The target is a plasmid stabilization protein from Devosia: MPLKIKRLPLARADRLDIWLHIAADNISAADRLTDRLDEIVHRLSEFPEAGPSRPELGAGIRLYPVDNFLIFYRVAGDAIEIVRILHAARDITPDLLSD

The starting antibody Fv, numbered sequentially along each chain, is: VH: DVQLQESGPSLVKPSQTLSLTCSVTGDLSDIPYFSWIRKFPGNRLEYMGYVTYNGSTSYNPSLKSRISITRDTSKNQYYLDLNSVTTEDTATYYCANLSRGYWGQGTLVTVSA VL: DIVLTQSPATLSVTPGNSVSLSCRASQSVGDDLHWYQQKSHESPRLLIKYASTLQSGIPSRFSGSGSGTDFTLSINSVETEDFGMYFCQQSNNRPMTFGGGTKLEIK

Structure prediction before any mutation:
Amino acid sequence: MPLKIKRLPLARADRLDIWLHIAADNISAADRLTDRLDEIVHRLSEFPEAGPSRPELGAGIRLYPVDNFLIFYRVAGDAIEIVRILHAARDITPDLLSD
Amino acid sequence: DVQLQESGPSLVKPSQTLSLTCSVTGDLSDIPYFSWIRKFPGNRLEYMGYVTYNGSTSYNPSLKSRISITRDTSKNQYYLDLNSVTTEDTATYYCANLSRGYWGQGTLVTVSA
Amino acid sequence: DIVLTQSPATLSVTPGNSVSLSCRASQSVGDDLHWYQQKSHESPRLLIKYASTLQSGIPSRFSGSGSGTDFTLSINSVETEDFGMYFCQQSNNRPMTFGGGTKLEIK
Repeated sequence: MPLKIKRLPLARADRLDIWLHIAADNISAADRLTDRLDEIVHRLSEFPEAGPSRPELGAGIRLYPVDNFLIFYRVAGDAIEIVRILHAARDITPDLLSD
Repeated sequence: DVQLQESGPSLVKPSQTLSLTCSVTGDLSDIPYFSWIRKFPGNRLEYMGYVTYNGSTSYNPSLKSRISITRDTSKNQYYLDLNSVTTEDTATYYCANLSRGYWGQGTLVTVSA
Repeated sequence: DIVLTQSPATLSVTPGNSVSLSCRASQSVGDDLHWYQQKSHESPRLLIKYASTLQSGIPSRFSGSGSGTDFTLSINSVETEDFGMYFCQQSNNRPMTFGGGTKLEIK
């Protein structure tokens, strides 16, 4: 049974910033990537343990790679919470995942 | 659920400016841009342009400097201005997000003396 | 501008039979070709994205194929609610453009 999907405000902002950056060159490529991110989030709602645990980044934090990006998420009750979506080359610290 | 609704005059005189509003309701925090499309008599569709959530625009060159698409994020409204209209601008006007397949109901604008 | 040529302009079919609708682009659009249905007095309805990706809520009798310049929308076992206009749309090059449409009507 899929968990409910909850996108936290920073994750929503991350998704829009990614779209805007890519759309400057190619709006179709921007839409393809955000469609793929949405598909992966749906799969994570069905299989929430698919991403490896990263407790050093925060309690319950897991990550899942999509192209050059990392989806950071956790299970909270009956929901999967999407915490951040960050470029994989970025230095990832607990501060970046703070609510 | 995102809902779009066009509003504005149904009759505009030649040489005037056609001004339409797209009112958007629902959760649009995930929608990066909105577009205007028009359908001419005879079922031909034309993509007019878009505005992004941060105000960037892209316009169909066929409309040249006649078109302006703007937004007011505090009201969740998107605007189309088309200057110097002629009878050839008679069409049904839609606001839309093509990526998600969201379309308004459309509004017929007739340009007539 | 990329011209999308749809054929045939009108397609008459008896419900239960299958049909294919053609869309040809004047230059390659890769997979950036999408299909819409529009019935009288309704807004366009997105059926297929990226040549072959069936959208949520669209019956599985619809399918899309092709890449580059030649694309096909197929409807297996046409139902009475399928009659109406069908448009292809490309997003590969600005401005985005639509085909002239195919009218699917009852035979």

All structures and outcomes here are computed predictions, and none has been checked by experiment.

The first step is light-chain Y50F/T53K. Y50 lies against target R32 and D35, hydrogen-bonding to both (to R32 through its backbone), while T53 has no lasting contact. The modelled interface improves, and this design becomes the parent. F50 rests on target D31 and R32, and light-chain D32 and S91 gain contacts with target S28. K53 has no steady partner, though its charge may suit the nearby acidic surface. Either substitution could be responsible.

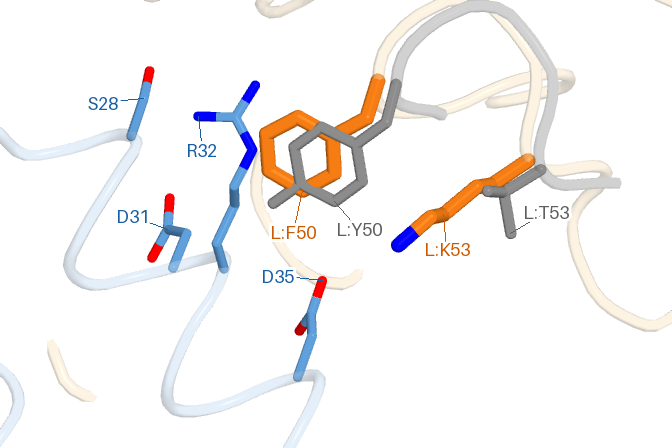
Light-chain Y50F/T53K with target S28, D31, R32 and D35; old side chains are gray, new ones orange and target residues blue. Throughout, dashed lines are the polar contacts of just the one model drawn; a bond that most other predictions lack is treated as absent in the text.

Next, heavy-chain S29Y/Y53H comes with light-chain D31R/F50I. S29 hydrogen-bonds to target R12, and Y53 covers target L16 and L20 while bonding to D17. Light-chain D31 grazes target R32, which F50 also contacts. The combination is predicted to destabilize the complex. Y29 meets target R12 and L16, but H53 keeps only L16, R31 has no partner and I50 hardly reaches R32. Losing two large aromatic surfaces is a plausible cause.

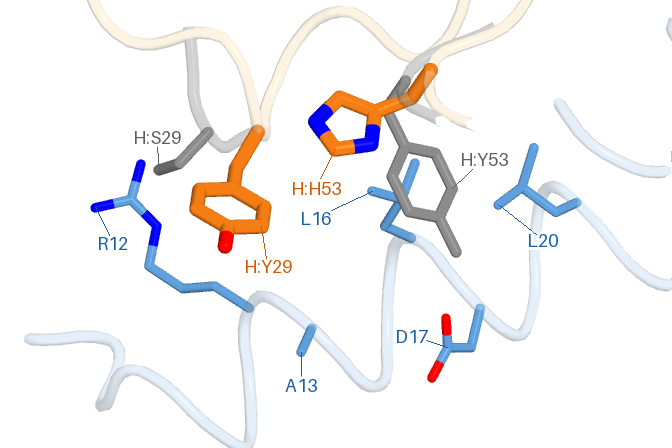
Heavy-chain S29Y/Y53H with target R12, A13, L16, D17 and L20.

Step three pairs heavy-chain D30S with light-chain S91A. D30 has a salt bridge to target R12 and a backbone hydrogen bond to R15, while S91 bonds to target S28 through both backbone and side chain. The modelled interface deteriorates. Only the backbone bonds survive at these positions, and the salt bridge to target R32 moves from light-chain D32 to its neighbour D31. The lost polar contacts may account for the cost.

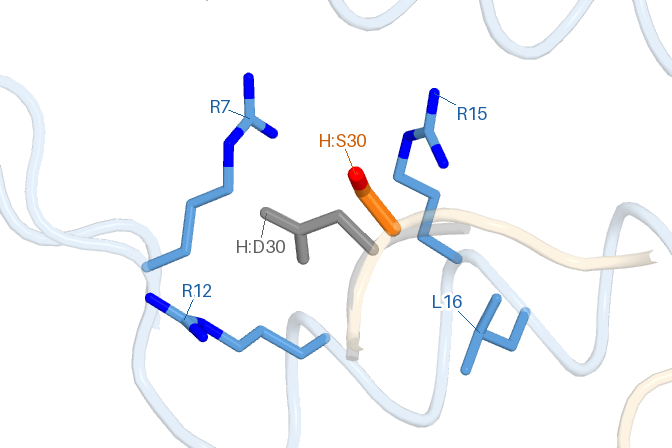
Heavy-chain D30S beside target R7, R12, R15 and L16.

Heavy-chain S29L/D30S replaces two polar partners of target R12. Predicted stability is essentially unchanged, so the parent stays. L29 lies against the arginine, and S30 only brushes target R12 and R15. Leucine packing may offset the missing salt bridge.

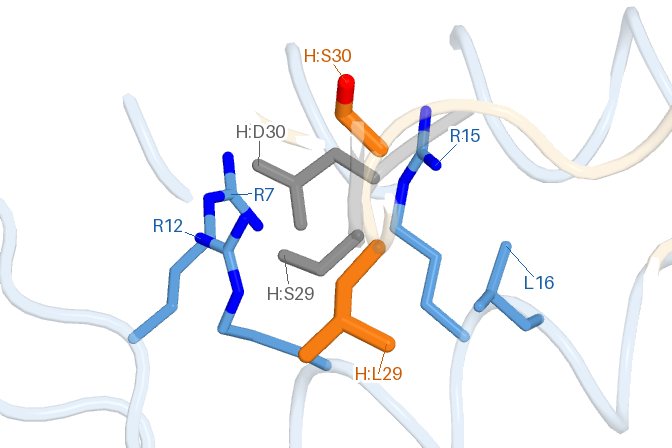
Heavy-chain S29L/D30S beside target R7, R12, R15 and L16.

Step five combines heavy-chain S29N/D30A/T52D with light-chain S91T. S29 and D30 engage target R12, T52 touches target W19 and L20, and S91 bonds to target S28. This set is predicted to destabilize the complex. T91 keeps both bonds, but N29 and A30 make no polar contact with R12, and D52 loses W19. The heavy-chain changes look likelier culprits, since they remove a useful charge and put another beside hydrophobic residues.

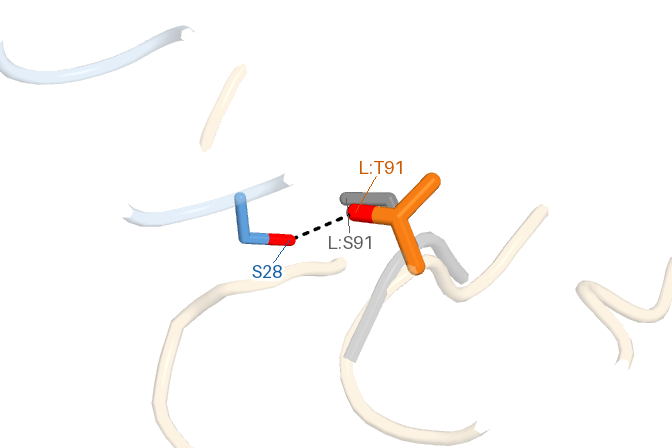
Light-chain S91T next to target S28.

Heavy-chain Y50M and light-chain F50V replace two rings, the first against target I27 and the second against target D31 and R32. Here the modelled interface deteriorates. M50 still reaches I27, but V50 loses touch with the target, probably because valine is too short. Heavy-chain Y33 and T52 also lose their packing on target I27 and W19, respectively.

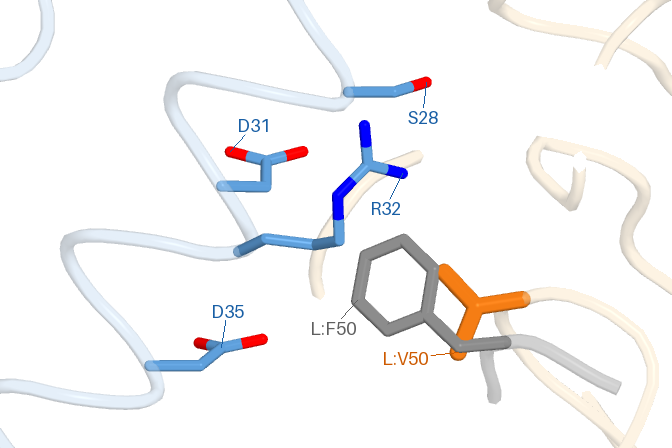
Light-chain F50V with target S28, D31, R32 and D35.

Step seven is heavy-chain Y53S/R100Y. Y53 contacts target L16, D17 and L20, while R100 pairs with target D38 but sits near the like charge of R15. The modelled interface is about as good as before, and the parent is kept. S53 scarcely reaches the leucines, Y100 hydrogen-bonds to R15, and heavy-chain S99 gains a bond to target D31. New bonds and reduced repulsion may balance the losses.

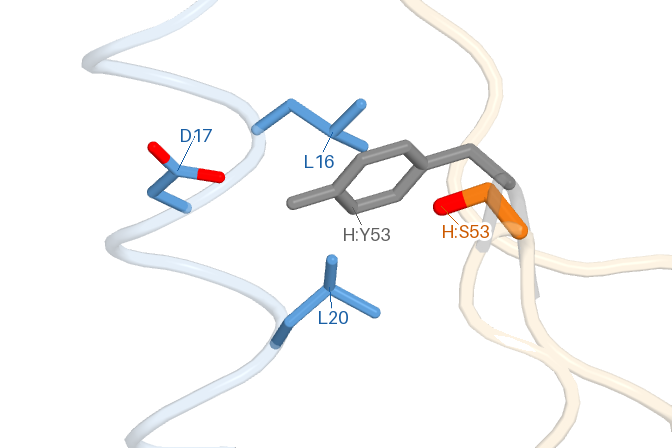
Heavy-chain Y53S with target L16, D17 and L20.

Heavy-chain P32V is then tried with light-chain S91Q. P32 sits against target L16 and W19, and S91 holds target S28. The pair is predicted to destabilize the complex. V32 keeps only W19, Q91 switches to target D31, and heavy-chain Y33 and Y50 both leave target I27. Some contacts form elsewhere, which suggests that the interface shifts into a poorer fit.

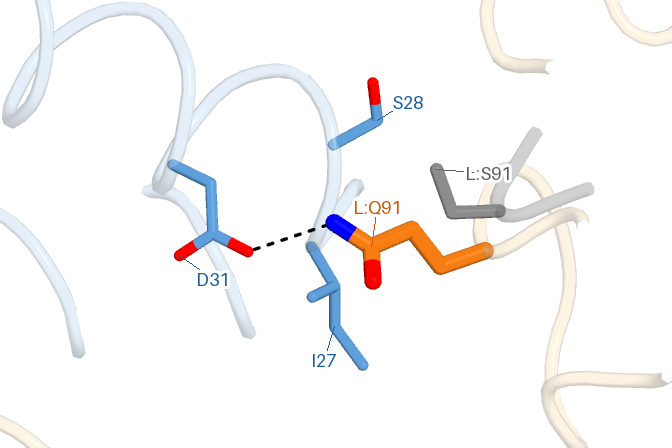
Light-chain S91Q with target I27, S28 and D31.

Step nine joins heavy-chain Y53G to light-chain D31K. The tyrosine spans target L16, D17 and L20, whereas the aspartate just grazes target R32. The modelled interface deteriorates. Neither new residue makes a lasting contact, although heavy-chain S99 bonds to target D31. The ring's packing is probably missed, this time without R100Y to compensate.

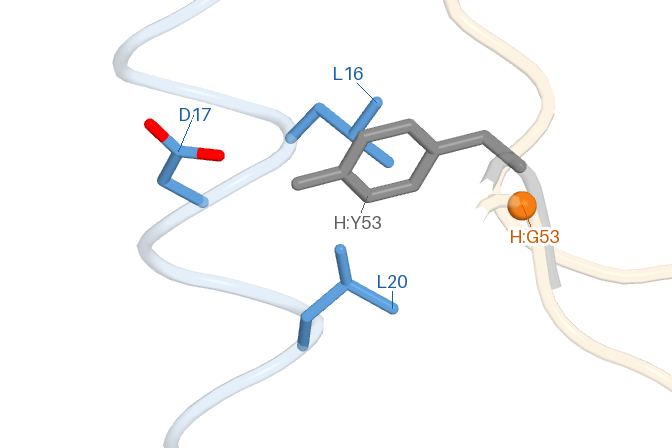
Heavy-chain Y53G with target L16, D17 and L20.

Heavy-chain S29D and light-chain S91L replace serines that hydrogen-bond to target R12 and S28, respectively. Predicted stability hardly moves, and neither is carried forward. Each new residue rests against the same partner without those bonds, and D29 forms no salt bridge. Packing seems able to stand in for the serine bonds.

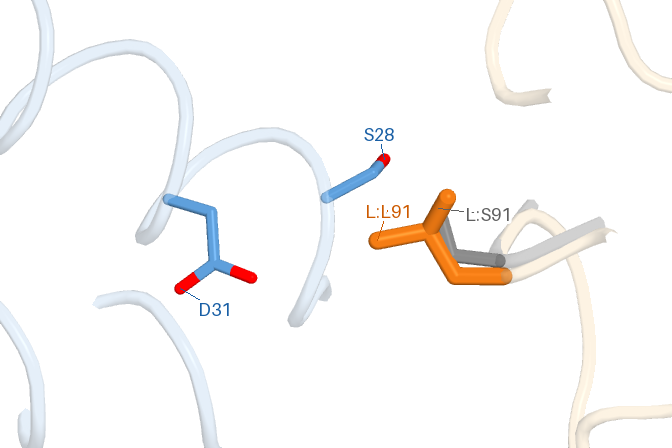
Light-chain S91L with target S28 and D31.

Step eleven is heavy-chain S29L/I31L. S29 bonds to target R12, and I31 only skims target L16. These substitutions are predicted to stabilize the complex, giving a new parent. L29 lies against R12, L31 remains marginal, and heavy-chain S99 bonds to target D31. Leucine may suit the aliphatic stretch of the arginine, especially with heavy-chain D30 retained, unlike in step four. I31L could also contribute by adjusting the loop.

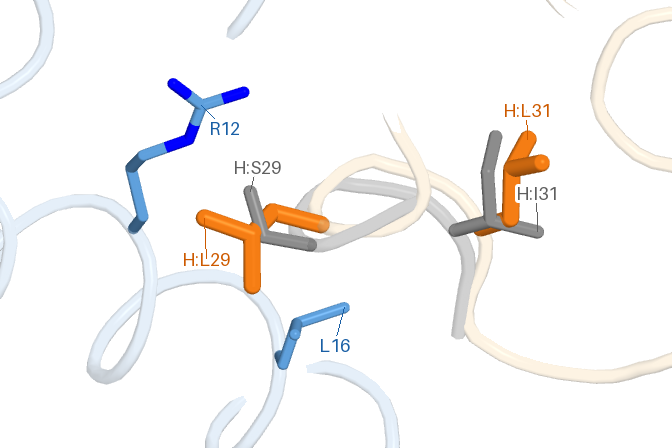
Heavy-chain S29L/I31L with target R12 and L16.

On this parent, heavy-chain P32L/S99G is combined with light-chain D31F/D32F. P32 touches target L16 and W19, and S99 bonds to target D31. Light-chain D31 grazes target R32, while light-chain D32 forms a salt bridge with it and touches target S28. The modelled interface deteriorates sharply. L32 keeps the proline's contacts and the phenylalanines find packing, but that salt bridge and the S99 bond vanish. Heavy-chain D27 and L29 also lose their contacts with target R12. Added hydrophobic bulk apparently cannot replace these interactions.

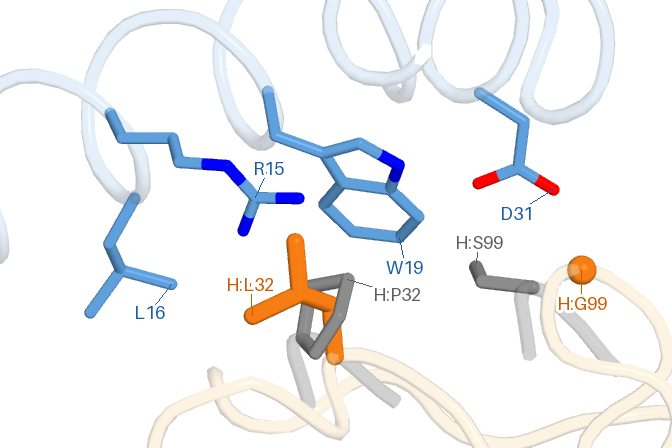
Heavy-chain P32L/S99G with target R15, L16, W19 and D31.

Step thirteen makes heavy-chain Y50F and light-chain D32E. Y50 rests on target I27, and D32 engages target S28 and R32. The changes are predicted to destabilize the complex severely. Both new residues keep those partners, so their own contacts do not explain the size of the effect. The longer glutamate may nudge the interface, since heavy-chain P32 loses target L16, and heavy-chain S99 and light-chain F50 lose target D31. The missing hydroxyl could matter too.

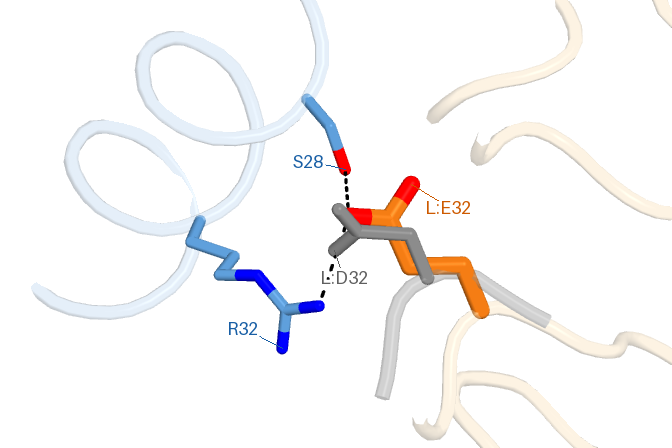
Light-chain D32E with target S28 and R32.

Heavy-chain P32V/S99Y changes the proline on target L16 and W19 and the serine bonded to target D31. A large deterioration of the modelled interface follows. V32 keeps both contacts, and Y99 makes extensive ones, including hydrogen bonds to target R15, D35 and D38. However, heavy-chain D30 loses its backbone bond to R15, and heavy-chain R100 loses its salt bridge to D38. The tyrosine may crowd its neighbours, or the loop may need proline's rigidity.

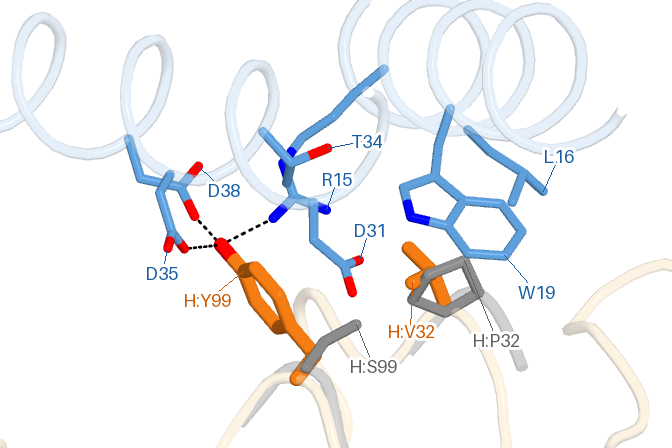
Heavy-chain P32V/S99Y with target R15, L16, W19, D31, T34, D35 and D38.

Step fifteen is heavy-chain D30N/Y53L. D30 engages target R12 and R15, and Y53 contacts target L16, D17 and L20. The predicted effect is to destabilize the complex. N30 merely rests against R15, L53 reaches only L16, and heavy-chain R100 no longer pairs with target D38. Lost charge pairing and reduced coverage of the leucines probably both contribute.

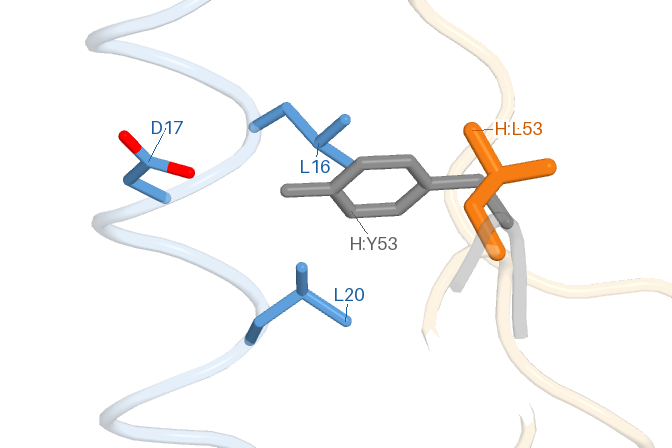
Heavy-chain Y53L with target L16, D17 and L20.

Heavy-chain Y33L/F34V is next combined with light-chain S91A/R94K. Y33 touches target W19 and I27 and bonds to target D31, while F34 has no steady contact. S91 bonds to target S28, and R94 brushes target A23 and A24. The modelled interface improves, and all four substitutions are kept. L33 retains only W19, A91 keeps the backbone bond, and V34 and K94 have no lasting partners. Elsewhere, heavy-chain D30 gains a salt bridge to target R15, and light-chain D31 gains one to target R32, although a few other contacts go. Smaller side chains may let the loops settle into better charge pairing, but no single substitution can be credited.

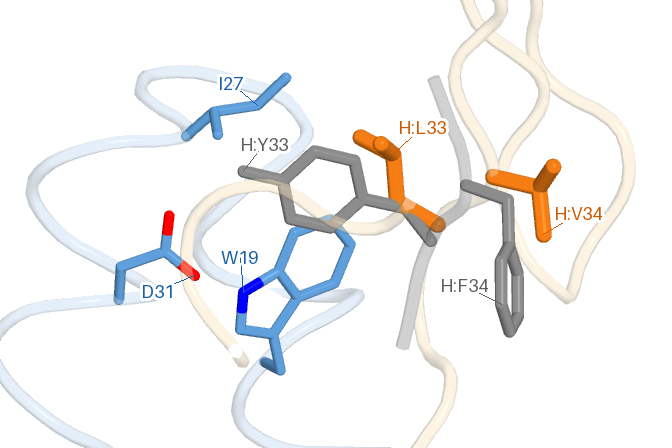
Heavy-chain Y33L/F34V with target W19, I27 and D31.

That design is the best overall, with a confidently modelled interface and a large predicted improvement over the start. It carries heavy-chain S29L/I31L/Y33L/F34V and light-chain Y50F/T53K/S91A/R94K: VH: DVQLQESGPSLVKPSQTLSLTCSVTGDLLDLPLVSWIRKFPGNRLEYMGYVTYNGSTSYNPSLKSRISITRDTSKNQYYLDLNSVTTEDTATYYCANLSRGYWGQGTLVTVSA VL: DIVLTQSPATLSVTPGNSVSLSCRASQSVGDDLHWYQQKSHESPRLLIKFASKLQSGIPSRFSGSGSGTDFTLSINSVETEDFGMYFCQQANNKPMTFGGGTKLEIK

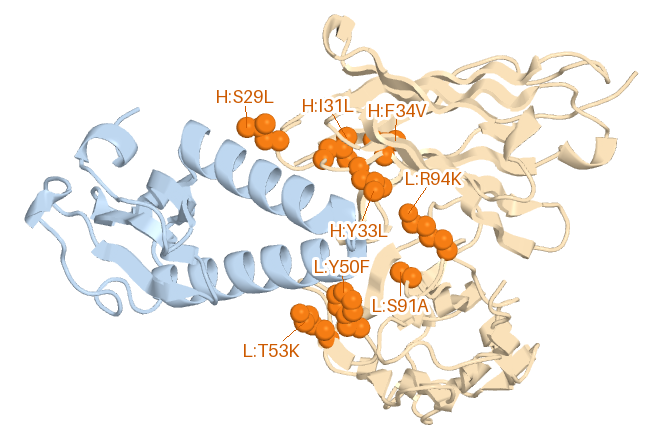
The final complex, with the target pale blue, the binder pale orange and side chains that differ from the start as orange spheres.

For this target, the predictions favor a hydrophobic centre bordered by matched charges. Heavy-chain P32, L33 and T52 cover target W19, heavy-chain Y53 and N54 cover the target L16/L20 patch, and heavy-chain Y50 meets target I27. The target's arginines suit acids with nonpolar packing alongside: heavy-chain D27 and L29 at R12, heavy-chain D30 at R15, and light-chain D31 and F50 at R32. Light-chain K49 and K53 pair with target D35 and E39. Small residues supply hydrogen bonds, from heavy-chain S99 to target D31 and from light-chain D32 and the A91 backbone to target S28.

Because every step changes several residues, the cautions are inferences. The predictions generally disfavor replacing heavy-chain P32 or Y50, neutralizing heavy-chain D30, or removing the ring at heavy-chain Y53 or light-chain F50 without compensation. The largest predicted losses all involve enlarging light-chain D32 or heavy-chain S99, so short polar side chains look safest at both.